# Design review: a minibinder against a Vibrio epimerase/dehydratase

The target was an NAD-dependent epimerase/dehydratase family protein from an unclassified Vibrio, possibly a single domain of it.

Target sequence: MKKVLVLGASGYVGSQLLPLLLEQGYQVTAAARHIDYLKARTEPHENLSLEYLDLADQVATQALVPDFDLIFFLVHGCSGIVN

Starting binder: QKIAKFSEESPSESPEAQAELEFALKLLLKIFEEEEEEEEEEGEIEVAVIVRIGPGEYALLYITITQ

Modelled complex:
């Protein structure tokens, strides 16, 4: 089973992407800084896990990547935050 | 008018990795084409997709959507 990580998942793109990935049978982990907002906007699913992650913590972010086969970095709007 | 710019930083010779990147791209393009309520926040949207090819080996696709 392929494991997918979605970073920055609390935004519009994330909310649209998660159901599509789950429909394909992926095991999905969605990570966001504002975990409570993510939980409130996300339907529970047996293959979906929600985790806290601050993308500014590059060490924590890089530590997660090796566990997954496919990673989406969803970055919104603010110049200077990305990369 | 939406412009999607793609750049592969580690092009993969693996057909499986390429198929995964194409699938991810198709999903993202579908989402951006069906974006109905985000017109007020028009600008650049950046997404990076990473596929694990093997131990320590990854393929990367950057996608920039300018609206």
């Amino acid at each position: 089973m392929k494991k997918v990580l979605v970073l920055g998942a609390s935004g519009y793109v994330g909310s649209q992407l998660l159901p599509l990935l789950l429909e394909q049978g992926y095991q999905v982990t969605a990570a966001a800084r504002h975990i409570d907002y993510l939980k409130a906007r996300t339907e529970p699913h047996e293959n979906l896990s929600l985790e806290y992650l601050d993308l500014a913590d590059q060490v924590a972010t890089q530590a997660l990547v090796p566990d997954f086969d496919l990673i989406f970095f969803l970055v919104h709007g603010c110049s200077g935050i990305v990369n | 008018q939406k412009i999607a710019k793609f750049s592969e930083e580690s092009p993969s010779e693996s057909p499986e990795a390429q198929a995964e990147l194409e699938f991810a791209l198709k999903l993202l393009l579908k989402i951006f084409e069906e974006e109905e309520e985000e017109e007020e926040e028009e600008g650049e949207i950046e997404v990076a997709v990473i596929v694990r090819i093997g131990p320590g080996e990854y393929a990367l696709l950057y996608i920039t959507i300018t609206q």

All structures and binding outcomes described here were computed, and none was measured.

## 1. L27->W + E44->Q + E46->F

In the binder's first helix, L27 rested against target L17 and L20. In its second strand, E44 had no lasting contact and E46 made a backbone hydrogen bond with target V75. The three replacements were modeled together and appeared to impair binding severely.

No reliable pose emerged. Tryptophan may have been too large for the space beside the target leucines, though its effect was not isolated. The starting design remained the current lead.

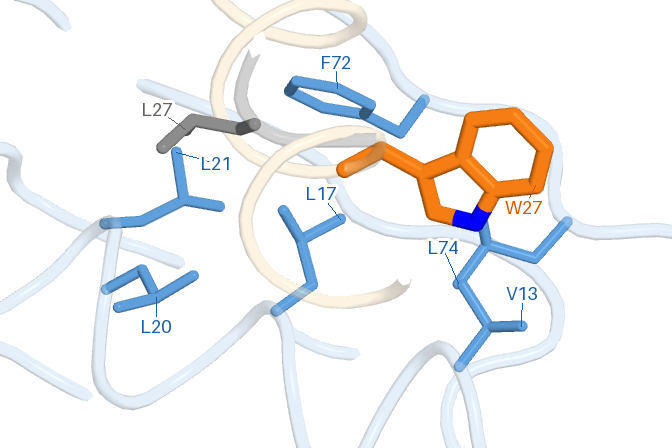
L27->W overlaid on the earlier pose near target L17 and L20, with the old side chain gray, the new one orange and target residues blue. Each close-up shows one of several predicted models, with close polar atoms joined by dashes; a bond that most other predictions lack is treated as absent in the text.

## 2. L28->I + E34->I + E44->S + R52->Y

Binder helix residues L28 and E34 met target F72 and grazed target Y12, respectively. On the strand, E44 was free and R52 paired its backbone with target D69. When these replacements entered the current lead, predicted binding was greatly weakened.

The candidate could not be placed with confidence, so no contacts explained the loss. Two beta-branched isoleucines may have strained the helix.

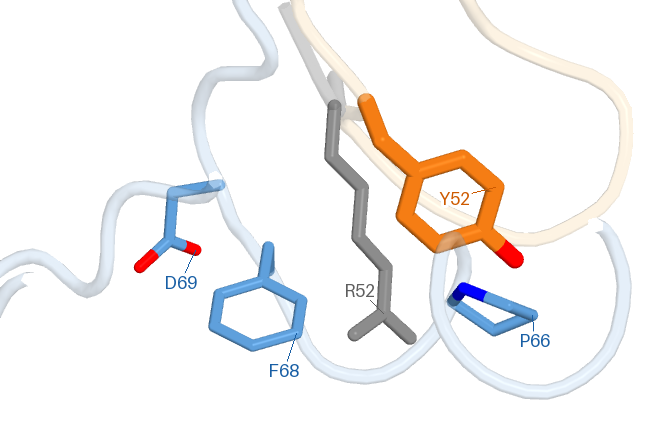
R52->Y beside target P66, F68 and D69.

## 3. F23->L + I50->A + L60->I

Binder F23 lay against target Q24 and Y26, I50 covered target I71 and F73, and third-strand L60 had no steady partner. In the prediction, this set seemed to help binding, and it became the current lead.

L23 kept target Q24, A50 kept target F73 and the backbone bond to target I71, and I60 reached target V82. Binder V49 and Y58 gained packing on target L70 and I71, although a salt bridge to target K2 disappeared. Smaller side chains may have let the sheet settle closer, but no single replacement could be credited.

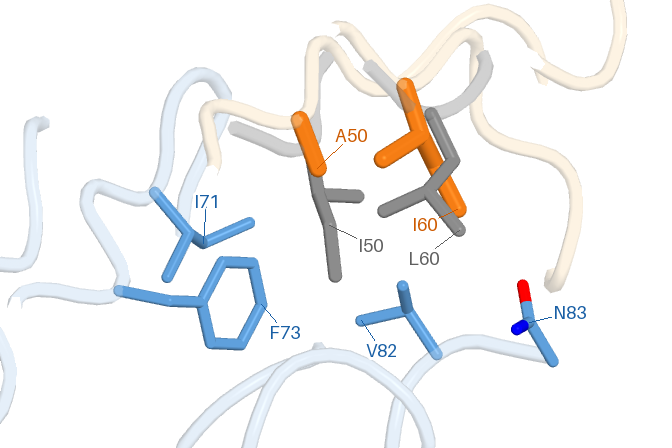
I50->A and L60->I with target I71, F73 and V82.

## 4. I31->M + E46->R + V51->M

Binder I31 sat among target Q16, L17 and L20, E46 hydrogen-bonded to target H76, and V51 brushed target D69 and L70. As modeled, the combination appeared to impair binding sharply.

It yielded no dependable pose and was dropped. A flexible methionine may have fitted the target helix less well than isoleucine, but the cause remained unresolved.

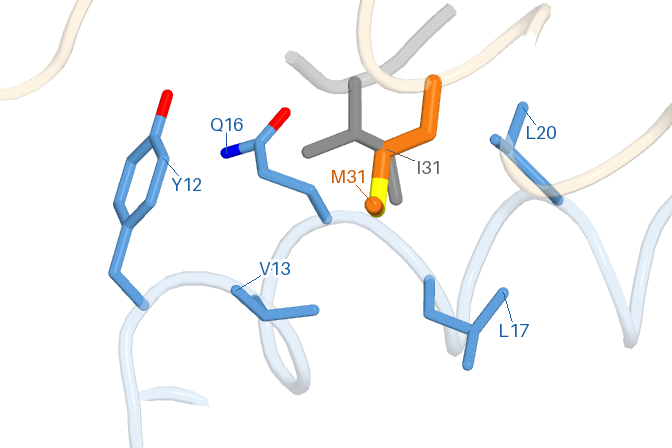
I31->M among target V13, Q16, L17 and L20.

## 5. L23->N

L23, on the binder helix, leaned on target Q24. With asparagine introduced, predicted binding was essentially unchanged.

N23 hydrogen-bonded to target Q24, and binder L27 regained target L17. A polar contact apparently could stand in for packing at this position. The current lead kept leucine.

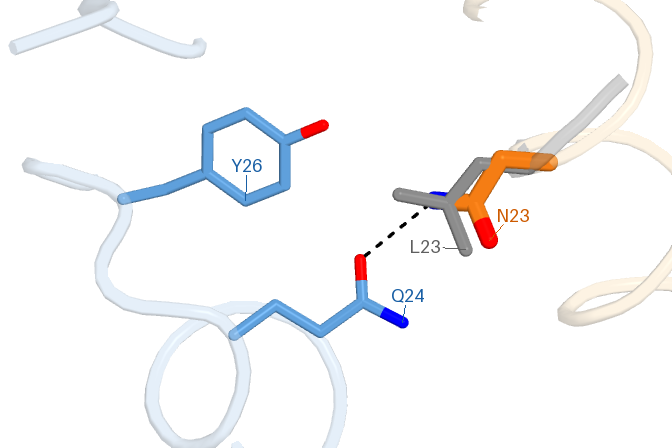
L23->N beside target Q24 and Y26.

## 6. A24->V + E46->D + V47->T + I60->V

Binder A24, E46, V47 and I60 contacted target F72, H76, L74 and V82, respectively. These replacements seemed to hurt computed binding badly and were not kept.

V24 added target L70, but D46 lost the bond to target H76 and V60 only skimmed target V82. T47 exchanged its packing for a hydrogen bond to the backbone of target F73. Placing a hydroxyl at a hydrophobic contact plausibly contributed, as may the packing lost by binder F32 on target V13.

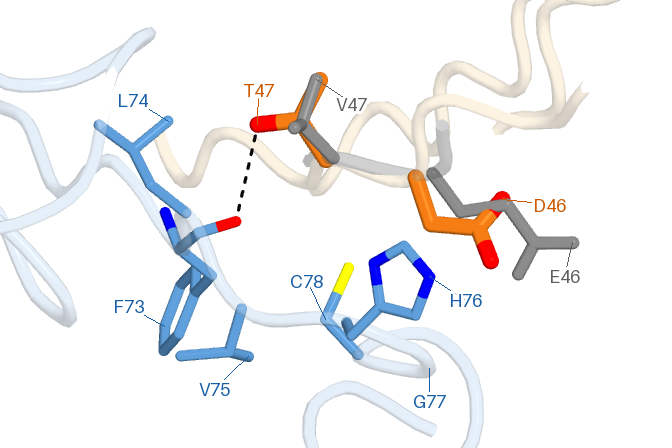
V47->T and E46->D along target F73, L74, V75 and H76.

## 7. E35->M

E35, in the loop after the binder helix, lay against target Y12. Methionine was modeled here and appeared to enhance binding, so it joined the current lead.

M35 held the same contact, and binder E39 now met that tyrosine too. An uncharged, polarizable side chain probably suited the aromatic ring better than a carboxylate, which is costly to strip of water.

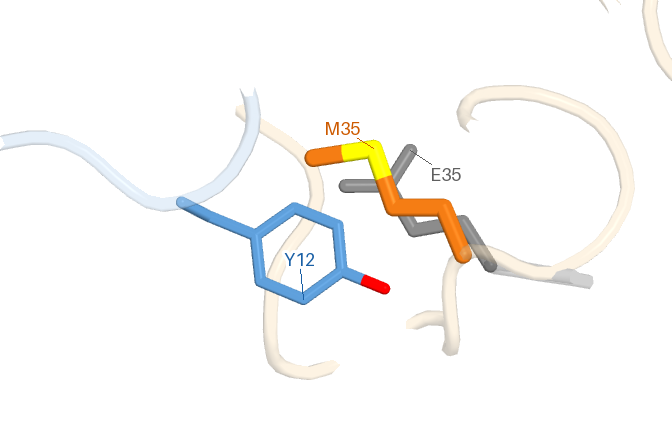
E35->M against target Y12.

## 8. Y62->R

Y62, on the binder's third strand, made only glancing contact with target S79. When arginine took its place, modeled binding stayed about the same.

R62 formed a hydrogen bond to that serine, perhaps one worth little more than the bonds to water it replaced. Tyrosine was retained.

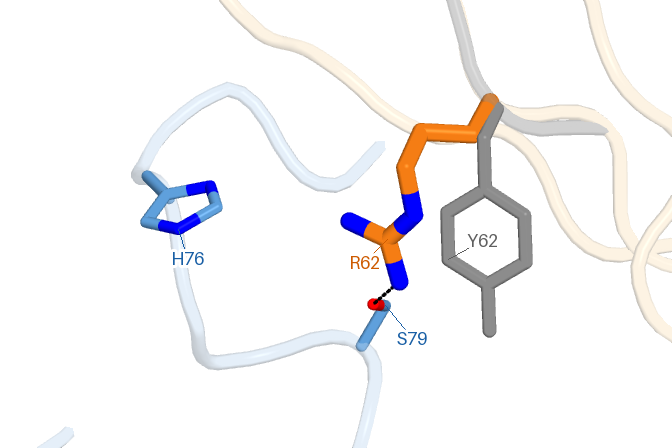
Y62->R near target H76 and S79.

## 9. E20->D + A48->V + V49->A + Y62->M

Binder E20 touched target K2 and hydrogen-bonded to target Y26. A48 paired with target F73, V49 covered target L70 and F72, and Y62 grazed target S79. The set seemed to hurt predicted binding and was set aside.

D20 formed a salt bridge with target K2 but lost target Y26. V48 kept its pairing, A49 lost target L70, and M62 had no steady partner. Thinner hydrophobic packing at binder position 49 was one plausible cause.

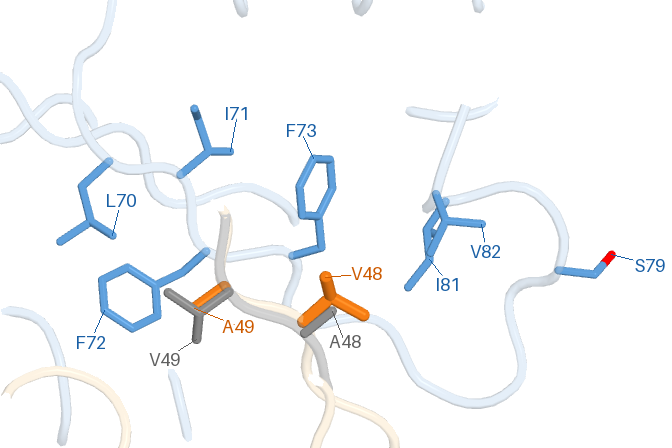
A48->V and V49->A with target L70, F72 and F73.

## 10. L28->A + M35->Q + E39->H

Binder L28 pressed on target F72, while M35 and E39 both met target Y12. The modeled candidate appeared to bind far more weakly than the current lead.

A28 and H39 lost their contacts, whereas Q35 still reached the tyrosine. Alanine probably left a gap over target F72, and glutamine may have given back the benefit of methionine.

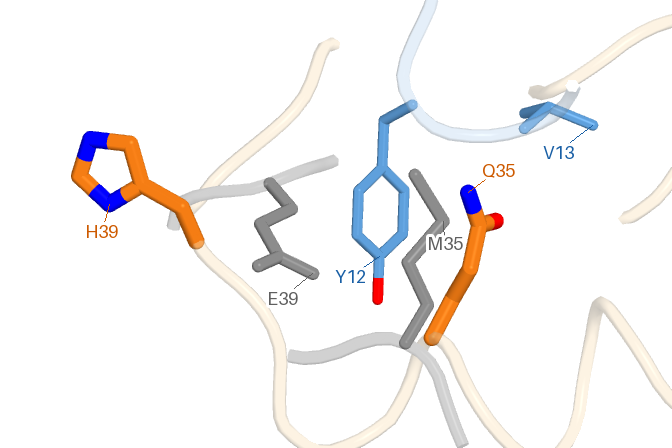
M35->Q and E39->H near target Y12 and V13.

## 11. R52->Q

Binder R52 paired with target D69 and hydrogen-bonded to the backbone of target P66. Introducing glutamine left predicted binding essentially unchanged.

Q52 preserved both interactions and added a bond to the backbone of target F68. This suggested that hydrogen bonding mattered more here than positive charge. The current lead kept arginine.

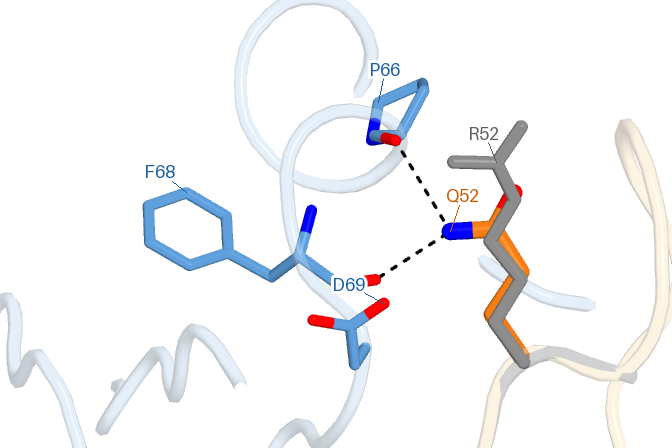
R52->Q beside target P66, F68 and D69.

## 12. A4->V + S10->N + E36->P + E46->R

Binder A4, in the first strand, and loop residues S10 and E36 had no stable target contacts, while E46 hydrogen-bonded to target H76. Together, the replacements seemed to help computed binding, and all were carried forward.

P36 joined the packing around target Y12, and R46 lay against target H76 without the hydrogen bond. V4 and N10 stayed out of contact. Proline may have stiffened the loop usefully, although its share was unknown. The result also suggested that R46 alone did not explain candidate 4.

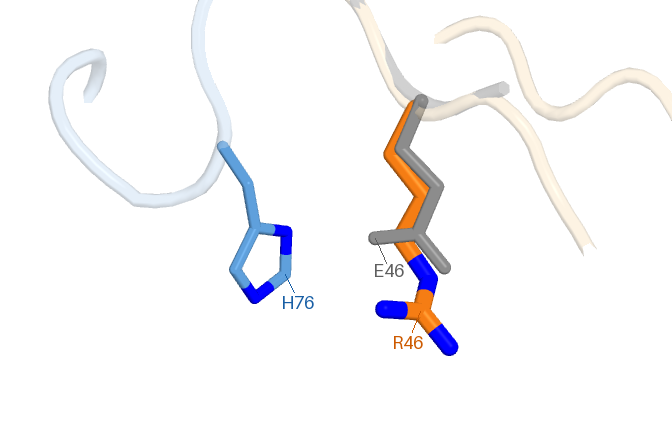
E46->R beside target H76.

## 13. V51->H

V51, on the binder's second strand, lightly touched target D69 and L70. Histidine was modeled in its place and appeared to leave binding unaffected.

H51 hydrogen-bonded to target K2 and rested on target L70, while binder E16 formed a salt bridge with the same lysine. The cost of desolvating these polar groups may have offset the gains. Valine stayed.

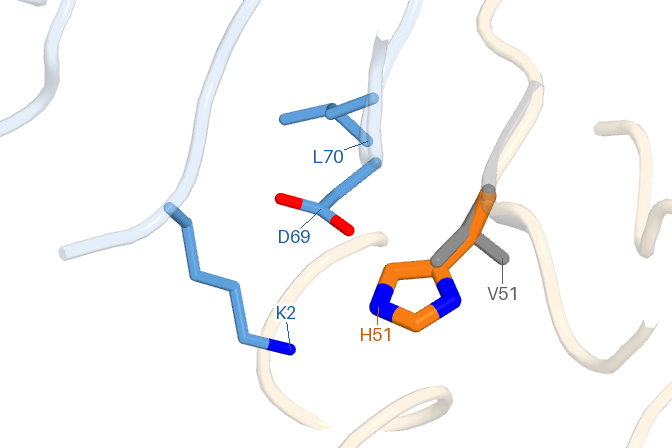
V51->H with target K2, D69 and L70.

## 14. I60->V

Binder I60 sat against target V82. When it was shortened to valine, predicted binding hardly moved, and the current lead was retained.

V60 no longer held that contact, which was therefore probably dispensable. This pointed toward the other replacements as the source of the loss in candidate 6.

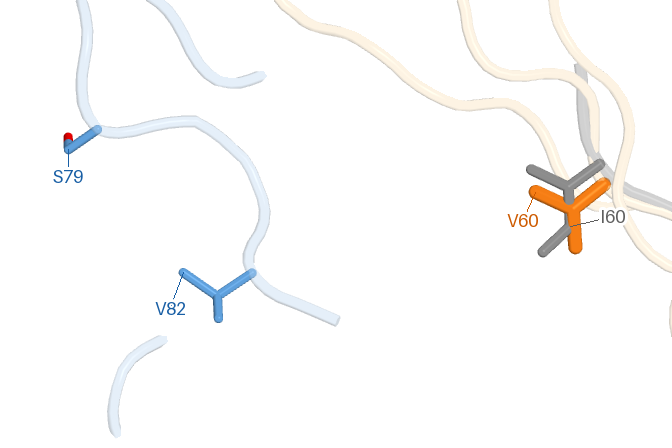
I60->V near target S79 and V82.

## 15. E9->H + I31->Y + A48->L

Binder E9 hydrogen-bonded to target N83, I31 nestled among target V13, Q16, L17 and L20, and A48 paired with target F73. This set seemed to hurt modeled binding greatly.

H9 lost its bond, while L48 kept its pairing. Y31 reached target Y12 but left target L20, and binder L23, L27 and F32 each lost a contact. The bulky tyrosine may have levered the helices apart, though it was not tested alone.

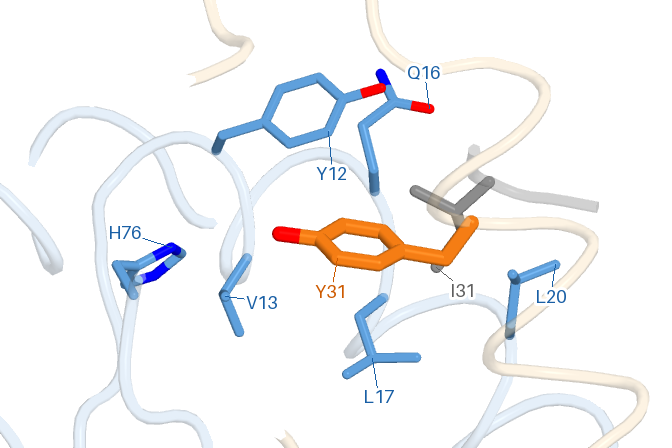
I31->Y among target Y12, V13, Q16, L17 and L20.

## 16. L23->V

In the current lead, L23 touched target Q24 and Y26. The modeled valine appeared to make no real difference to binding and was not adopted.

V23 scarcely reached either residue. Taken with the asparagine result, this implied that close packing here contributed little.

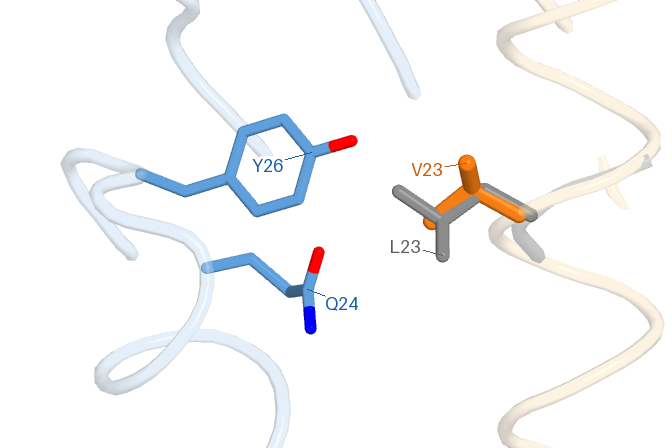
L23->V beside target Q24 and Y26.

## 17. E20->Q

Binder helix residue E20 hydrogen-bonded to target Y26 and lay against both it and target L70. With glutamine introduced, computed binding was about the same.

Q20 only brushed target K2 and L70, so neither the charge nor the hydrogen bond seemed essential. Glutamate was kept.

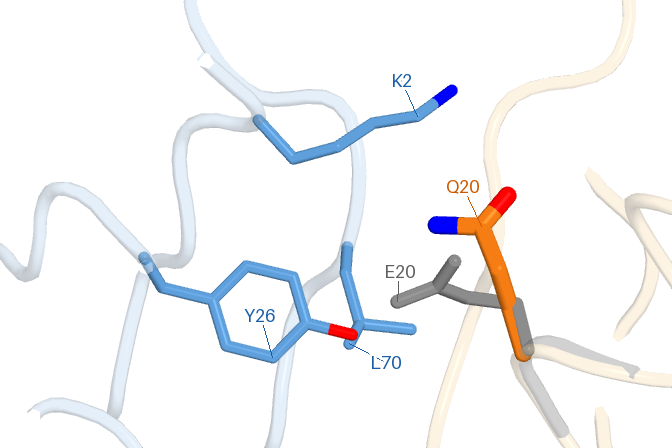
E20->Q near target K2, Y26 and L70.

## 18. L27->A + K30->N + E39->R + Y62->W

Binder L27 covered target L17 and L20, and K30 also met the latter. E39 touched target Y12, and Y62 skimmed target S79. The combination seemed to hurt predicted binding and was dropped.

A27, N30 and W62 had no lasting contacts. R39 stayed on target Y12 but came close to the like charge of target R41. Uncovered target leucines and electrostatic repulsion could both have contributed.

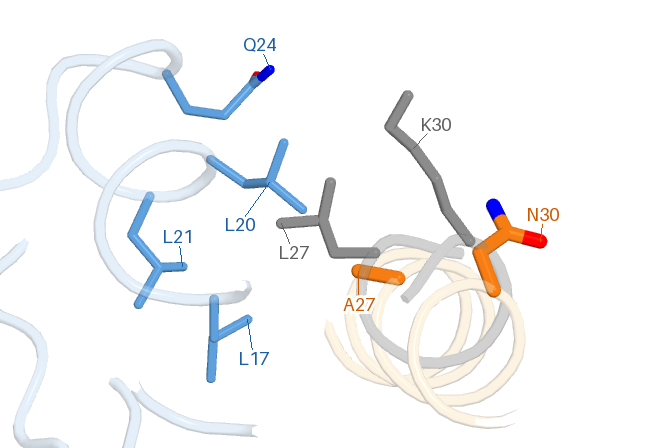
L27->A and K30->N facing target L17, L20, L21 and Q24.

## 19. E9->D + E34->D + E39->N + A50->S

Binder E9 bonded to target N83, E34 grazed target Y12, and E39 rested on that ring. A50 paired with target I71 and touched target F73. When these replacements entered the current lead, predicted binding was weakened.

D9 and N39 lost their contacts, and D34 remained marginal. S50 kept its backbone bond but left target F73, while binder V49 lost target L70. Shorter side chains and a hydroxyl at a hydrophobic site may have shared the cost.

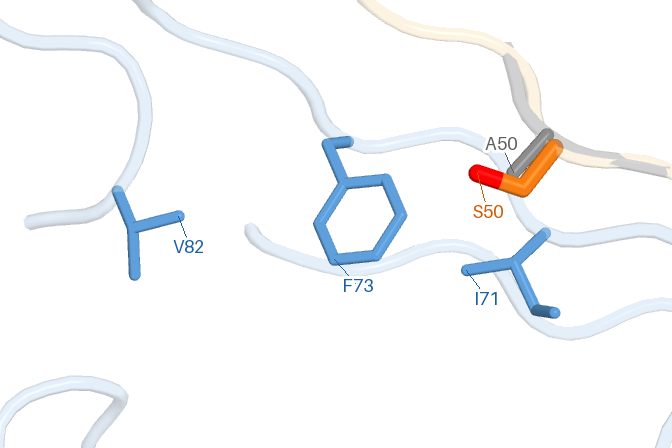
A50->S with target I71, F73 and V82.

## The resulting design and what the target favored

Candidate 12 was the best overall, with predicted binding far better than the start and a confidently modeled interface. It carried A4->V + S10->N + F23->L + E35->M + E36->P + E46->R + I50->A + L60->I.

Final binder: QKIVKFSEENPSESPEAQAELELALKLLLKIFEEMPEEEEEEGEIRVAVAVRIGPGEYAILYITITQ

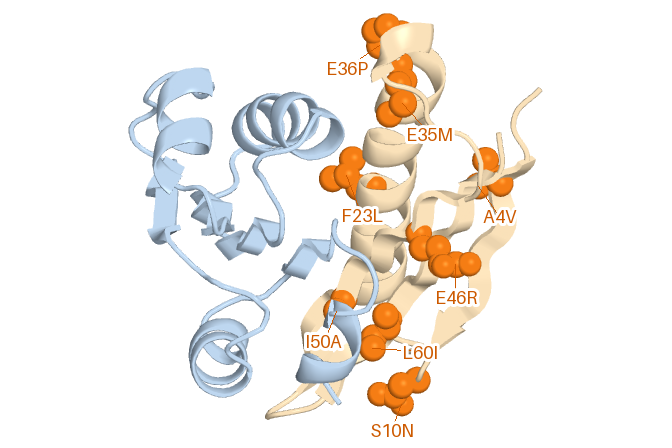
The final complex, with the target pale blue, the binder pale orange and side chains changed from the start as orange spheres.

The predictions favored a binder strand that paired with the target's, joining binder positions 48, 50 and 52 to the backbones of target F73, I71 and D69. The best design had alanines at 48 and 50, hydrophobic valines at 47 and 49, and arginine at 52, where glutamine served about equally well.

They also favored an aliphatic helix face, with binder L27 and I31 against target L17 and L20, and binder L28 over target F72. Beside target Y12, methionine at binder position 35 gave the only predicted gain traced to a single replacement, and P36 later added to that nonpolar patch.

Binder positions 20, 23, 51, 60 and 62 tolerated the single replacements tried, and extra hydrogen bonds brought no clear benefit. Although the evidence came from combined replacements, the predictions argued against large aromatics at binder positions 27 and 31, alanine at 27, 28 or 49, polar side chains at 47 and 50, and positive charge near target R41.